The target is an HTH merR-type domain-containing protein from Eubacteriales, possibly a single domain of it, with the sequence: MQKNPKPCINTGEFARLCNTNKRTLFHYDAIGLFRPAFVDENGYRYYSENQCDLFFTIRCLQEIGMPLSEIRQYIDHRSPEALRQLLEQQKEKVRQEQEKLRRIEQVIDTKLSLVALSRQPRVQGQIGRVGLEEMPEEYLVLSPPINTGEHD

The starting design is a 66-residue minibinder: SETDEAIREYKEGVRFYLREAKKKNLSKESKKLLKFFVRRFKKAAKEGDALRAFDLLFVIASVVFP

A model of the two together, with the target as the first chain:
């Protein structure tokens, strides 16, 4: 079967057509995300002009963090319903990550509050502290003292 | 006929995103990309290629709301 009737352009021409660069195209080919239409005997890659629409579709999906396997799933079974389902799944993954980051931020805030408490001056001087409720005066490994007075 | 109806819906979608684009102050680069994809969408729609037309609608939406 002959494959020559289709107009094919080299990687440089295709990169210009799609407002991208050769490095991106080589990378997409290497990871199996977007392949040339034809590779000649010398290993040079050629693309069809119609592939530009697919290239940008893949790019948009990748930019929102969709994993390769899900992008392939959409391309193999393209429909508005398939896209809606994949986008909802991606949105939920993003929401879950936001919640994780929020919880981490709360832990950090708690630790910062503990550090702030450990820097408060002791009004009664040095209270020898032993055990769980008492603390020695000298004291702290968390941070050095800073300027007294108001702060920031 | 189902193809024709789908393409009519996608044309409505493109019109929506073009209206939204006019409200925004898109960069010169984004305006060029938008023109490029709208031209390709019109070609796909004229050819009755509903799958390409839908993909191009998604790309157009992504240019307007990145």
């Amino acid at each position: 079967m002959q494959k020559n009737p289709k107009p094919c352009i080299n990687t440089g021409e295709f990169a210009r057509l799609c407002n991208t660069n050769k490095r991106t195209l080589f990378h997409y080919d290497a990871i199996g995300l977007f392949r040339p239409a034809f590779v000649d005997e010398n290993g040079y890659r050629y693309y069809s002009e119609n592939q530009c629409d697919l290239f940008f579709t893949i790019r948009c999906l990748q930019e929102i963090g969709m994993p390769l396997s899900e992008i392939r799933q959409y391309i193999d079974h393209r429909s508005p319903e398939a896209l809606r389902q994949l986008l909802e799944q991606q949105k939920e993954k993003v929401r879950q990550e936001q919640e994780k980051l929020r919880r981490i931020e709360q832990v950090i805030d708690t630790k910062l509050s503990l550090v702030a408490l450990s820097r408060q001056p002791r009004v009664q001087g040095q209270i020898g502290r032993v055990g769980l409720e008492e603390m020695p005066e000298e004291y702290l490994v968390l941070s050095p003292p800073i300027n007294t007075g108001e702060h920031d | 006929s189902e193809t024709d109806e789908a393409i009519r819906e996608y044309k409505e979608g493109v019109r929506f995103y073009l209206r939204e684009a006019k409200k925004k102050n898109l960069s010169k680069e984004s305006k060029k990309l938008l023109k490029f994809f709208v031209r390709r969408f019109k070609k796909a729609a004229k050819e009755g290629d509903a799958l390409r037309a839908f993909d191009l609608l998604f790309v157009i939406a992504s240019v307007v709301f990145p």

The site comprises a helical face of the target, from E49 to L61, and a neighbouring region around the loop residue R78. In the starting design, the binder's R40 and R52 form salt bridges with target D53, and its D55 forms one with target R78. Binder F37, F58 and V59 cover a largely nonpolar patch around target F56 and C60. All structures and binding effects described here are computed, not measured.

## Trial 1: F54A

Binder F54, in helix 3, rests against target P80 and L83. Modelling suggests that, upon F54A, the binder loses affinity. Alanine keeps P80 but cannot reach L83, and the likely cost is nonpolar contact that nothing here replaces. The starting design remains the running best.

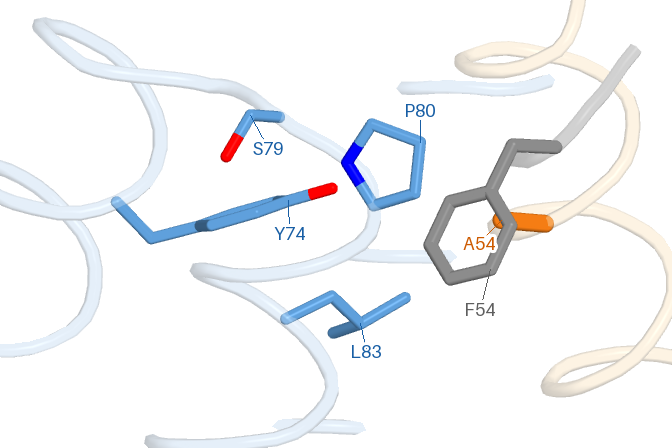
F54A beside target Y74, S79, P80 and L83, with the old side chain gray, the new one orange and target residues blue. Each close-up shows one of several predicted models, with close polar atoms joined by dashes; a bond that most other predictions lack is treated as absent in the text.

## Trial 2: K28P and F54A

F54A returns alongside K28P, at a helix 2 position with no lasting target contact. For this pair, predicted binding worsens. Target L83 is again out of alanine's reach, although binder L51 now meets target S79. Proline can strain a helix, but F54A may suffice to explain the loss.

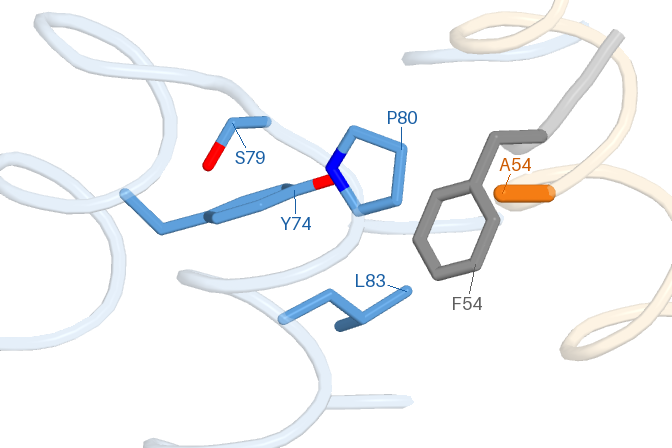
F54A with target Y74, S79, P80 and L83.

## Trial 3: R40K and V59L

Binder R40 pairs with target D53 and hydrogen-bonds to the backbone of target E49, while binder V59 touches target F56, T57 and C60. R40K with V59L gives a far worse predicted binder, for which no reliable placement emerges. Lysine keeps the charge but may fail to reproduce arginine's several hydrogen bonds; either change could be responsible.

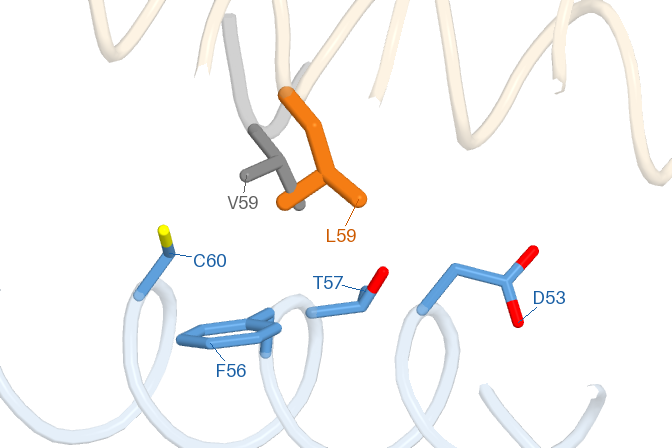
V59L with target D53, F56, T57 and C60.

## Trial 4: L51A

Binder L51, in helix 3, only grazes target R78. The prediction places L51A about level with the running best. Alanine grazes R78 too, and binder S62 loses target C60. The leucine appears to contribute little, but the starting design is kept.

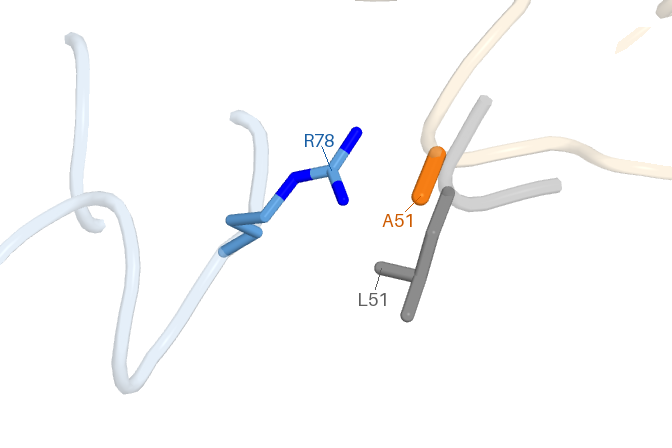
L51A with target R78.

## Trial 5: V59L and S62T

Both positions lie in helix 3, V59 against target F56, T57 and C60, and S62 against C60. Relative to the running best, V59L with S62T raises predicted affinity, and both are carried forward.

L59 now contacts only target F56, and T62 just brushes target C60. Binder D55 loses its hydrogen bond to target Y74, and binder F58 loses target L61. These contacts do not explain the gain, which cannot be assigned to either change. Since leucine is tolerated here, R40K becomes the likelier cause of the loss in trial 3.

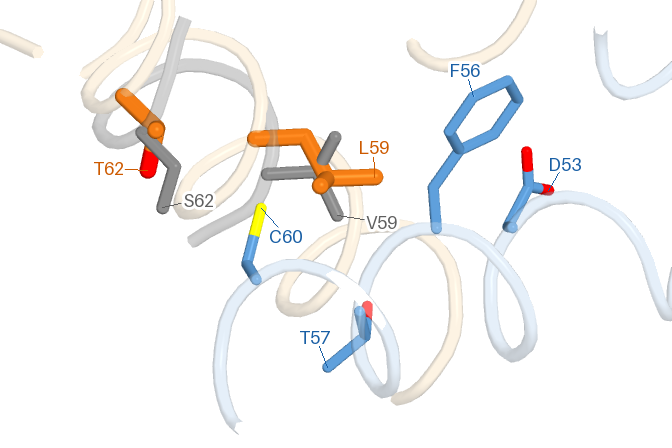
V59L and S62T with target D53, F56, T57 and C60.

## Trial 6: L51D

In the running best, binder L51 lies against target R78. In the L51D variant, predicted recognition of the target is better, and the change is kept. Aspartate stays against R78, while the two contacts that binder D55 and F58 lost in trial 5 return. No salt bridge appears at D51, but a negative charge beside the arginine plausibly offers an attraction that leucine and alanine lack.

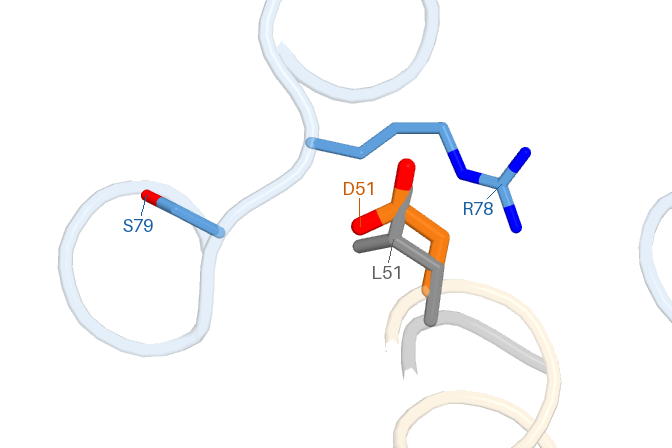
L51D with target R78 and S79.

## Trial 7: E47H

Binder E47, in helix 2, makes glancing contact with target N50. Modelling suggests that, upon E47H, affinity falls. Histidine has no persistent partner, though losing so faint a contact hardly explains the result. The change is dropped.

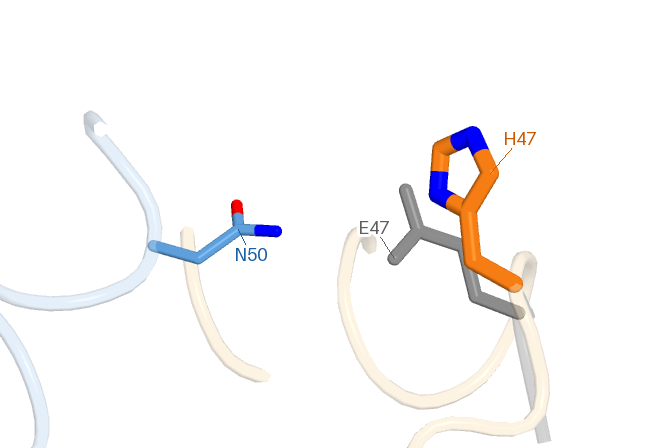
E47H with target N50.

## Trial 8: L59I and T62D

Binder L59 sits on target F56, and binder T62 on target C60. With L59I and T62D, predicted binding worsens sharply. I59 adds target D53, while D62 keeps C60 but comes close to target E63. Elsewhere, binder L33 reaches target F56, and binder R40 replaces R52 in hydrogen-bonding to target N50. Repulsion between D62 and E63 is a likely cause, although the branched isoleucine may share the blame.

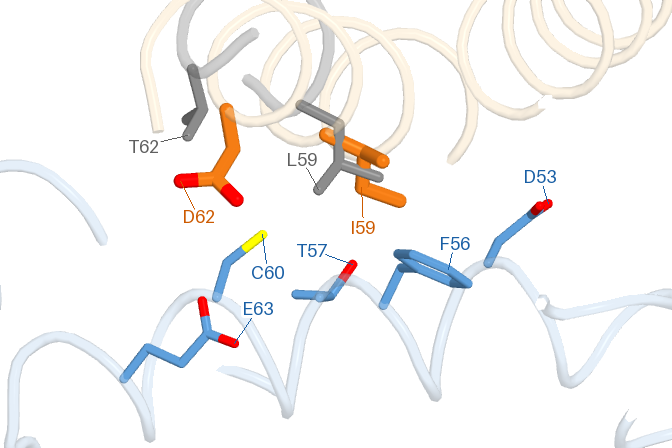
L59I and T62D with target D53, F56, T57, C60 and E63.

## Trial 9: G48R

G48 lies in a binder loop, without a regular target partner. G48R brings essentially no change in predicted binding. Arginine finds no partner either, which probably explains the indifference, and glycine stays.

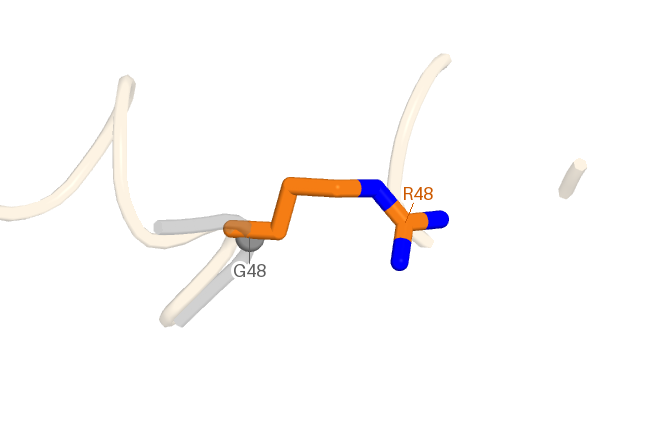
G48R, with no target residue close enough to be drawn.

## Trial 10: F37L and D51G

Binder F37, in helix 2, lies on target F56, and binder D51 on target R78. The prediction places F37L with D51G far below the running best. L37 loses F56, and G51 scarcely meets R78. The pair removes an aromatic contact and a charge at separate parts of the site, and glycine may also loosen helix 3; their shares cannot be separated.

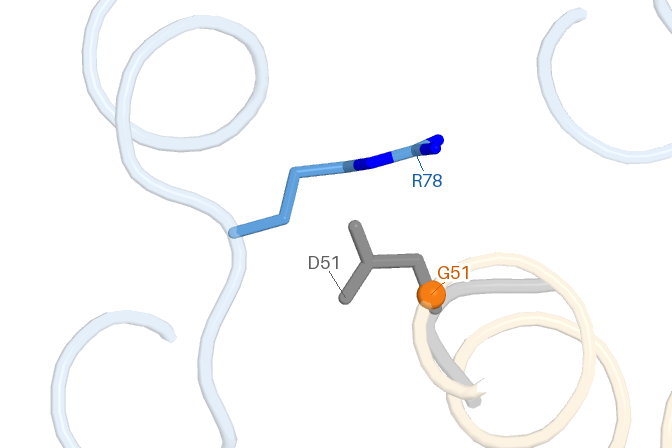
D51G with target R78.

## Trial 11: F37Y and F54A

F37Y adds a hydroxyl to the ring on target F56, while F54A removes the ring first seen on target P80 and L83. Against the running best, the pair raises predicted affinity, and both changes are adopted.

Y37 keeps target F56, A54 touches target R78, and binder D55 loses its hydrogen bond to target Y74. Helix 1 joins the interface, with binder A6 and E9 on target P80 and binder Y10 on target S79. The smaller residue at 54 may make room for this approach. Yet F54A was unfavourable in the starting design, so any benefit seems to depend on F37Y or the changes adopted earlier.

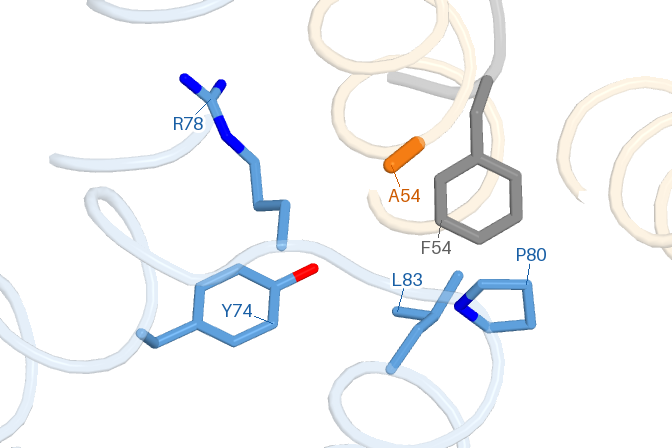
F54A with target Y74, R78, P80 and L83.

## Trial 12: Y10L

Binder Y10 now spans target S79, P80 and L83. In the Y10L variant, predicted recognition is much poorer. Leucine holds none of these contacts, and the binder shifts. Its A6 and E9 leave target P80, and its D51 loses a salt bridge to target R78 present in the running best. Binder A54 gains target P80 and binder D55 regains target Y74, evidently without compensating. The tyrosine ring probably anchors helix 1.

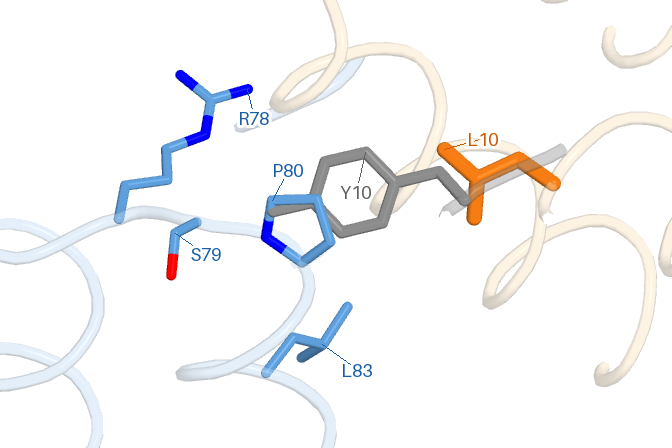
Y10L with target R78, S79, P80 and L83.

## Trial 13: D51L

D51L restores the original leucine in place of the aspartate bridging to target R78. Modelling suggests that the binder loses a great deal of affinity. Leucine touches target R78, S79 and P80, and binder L59 gains target C60, but the salt bridge disappears. Binder E9, Y10 and A54 lose target P80, S79 and R78, respectively. As in trial 6, charge seems to serve this position better than nonpolar bulk.

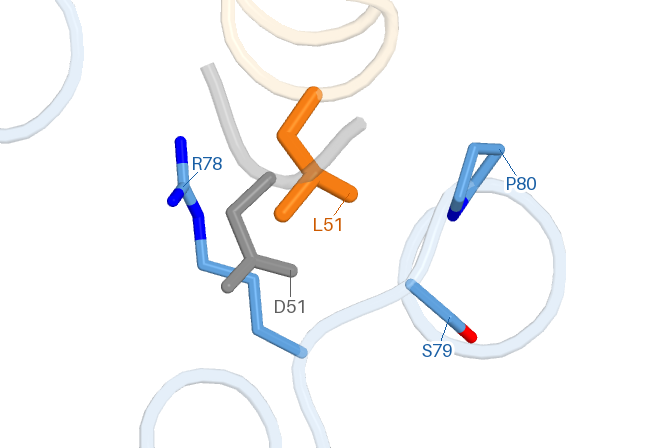
D51L with target R78, S79 and P80.

## Trial 14: L33V and E47A

Neither L33 nor E47, both in binder helix 2, engages the target consistently in the running best. With L33V and E47A, predicted binding holds. The smaller side chains also remain unengaged, so there is probably little to gain or lose. Neither is adopted.

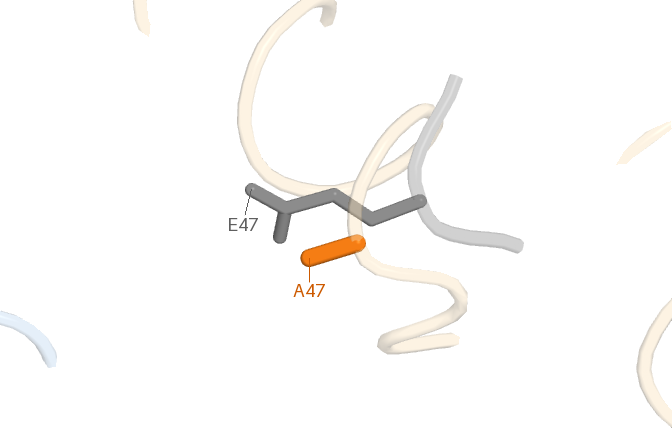
E47A, with no target residue near enough to show.

## Trial 15: E9D and D55P

Binder E9 touches target P80 and forms a salt bridge with target R84; binder D55 lies against target D53 and T57 and bridges to R78. E9D with D55P yields a much worse predicted binder, with no dependable bound arrangement. Proline removes a charge and probably distorts helix 3, while the shorter aspartate may fall short of R84. Either could account for the loss.

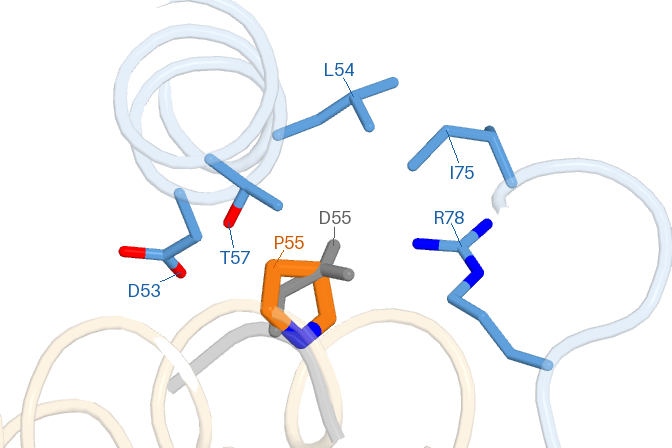
D55P, laid onto the earlier design's pose, with target D53, L54, T57, I75 and R78.

## Trial 16: S30D

Binder S30, in helix 2, has no stable contact with the target. The prediction puts S30D roughly level with the running best. The added charge likewise finds no partner, presumably lying outside the interface, and serine is retained.

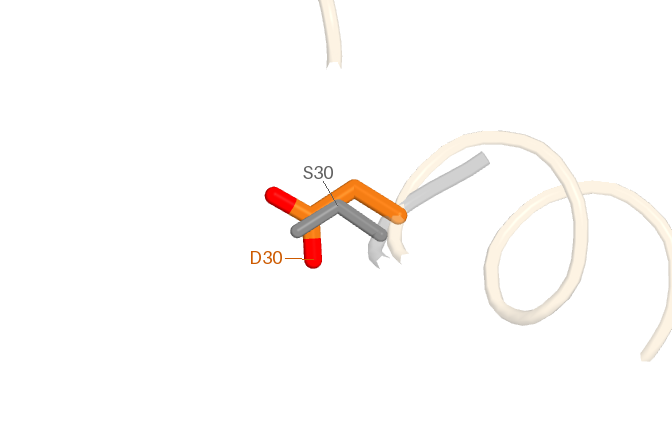
S30D, with no target residue within drawing range.

## Trial 17: Y10T and Y37V

Binder Y10 covers target S79, P80 and L83, and binder Y37 covers target F56. Relative to the running best, Y10T with Y37V greatly lowers predicted affinity. The model cannot place the variant with confidence. Short, branched side chains probably cannot replace these rings, in keeping with trials 10 and 12, though neither change is tested alone.

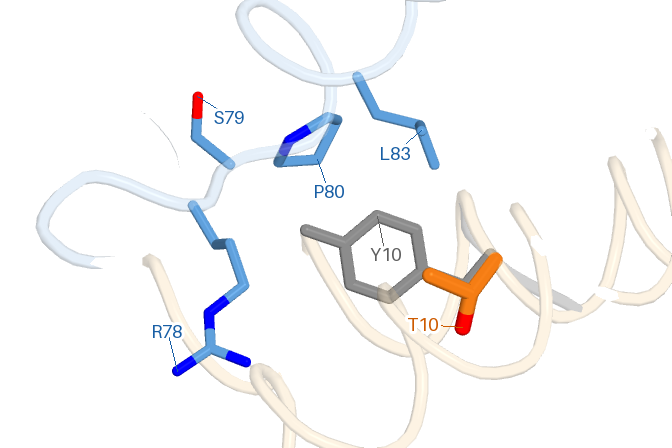
Y10T, laid onto the earlier design's pose, with target R78, S79, P80 and L83.

## Trial 18: K43R and E47A

Binder K43 and E47, in helix 2, both lack a steady target partner. In the variant carrying K43R and E47A, predicted recognition is essentially intact. Neither replacement gains a partner, and binder A54 loses target R78 at little apparent cost. The running best stands.

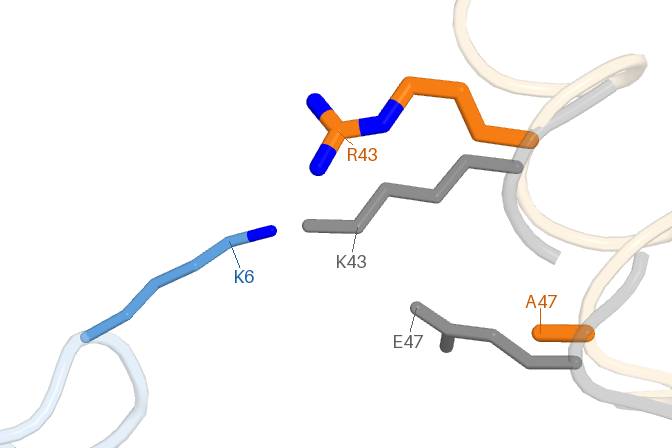
E47A and K43R with target K6.

## The final design and what the target favours

The best design overall comes from trial 11 and is predicted to bind far better than the start, with a confidently modelled interface. It carries F37Y, L51D, F54A, V59L and S62T: SETDEAIREYKEGVRFYLREAKKKNLSKESKKLLKFYVRRFKKAAKEGDADRAADLLFLIATVVFP

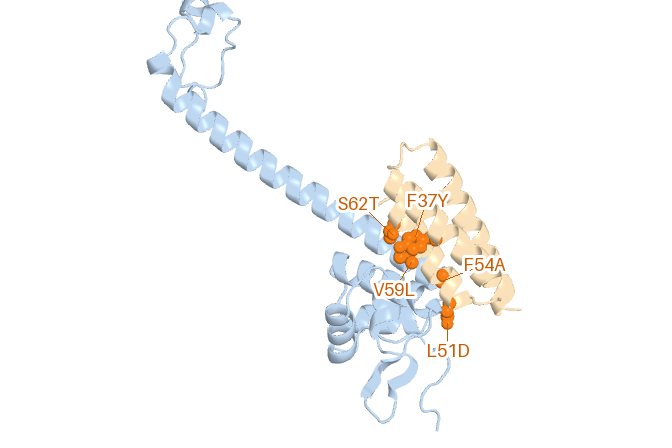
The final complex, with the target pale blue, the binder pale orange and side chains that differ from the start as orange spheres.

The predictions favour charges matched to the site: binder D51 and D55 against target R78, binder E9 against target R84, and binder R40 and R52 against target D53. Of these, only D51 is supported by changes made alone.

They also favour a tyrosine at binder position 10, over target S79, P80 and L83, and an aromatic ring at 37, joined by L59 on target F56. Binder F58, never varied, supplies a broad nonpolar contact with target T57, C60, L61, L83, L86 and L87. Alanine at 54 is favoured only in the later design, where helix 1 reaches the target.

The predictions argue against leucine at binder position 10 or 51, and against histidine at 47, for unclear reasons. On the weaker evidence of paired changes, they also discourage losing the ring at 37, lysine at 40, proline at 55, and an acidic residue at 62 near target E63.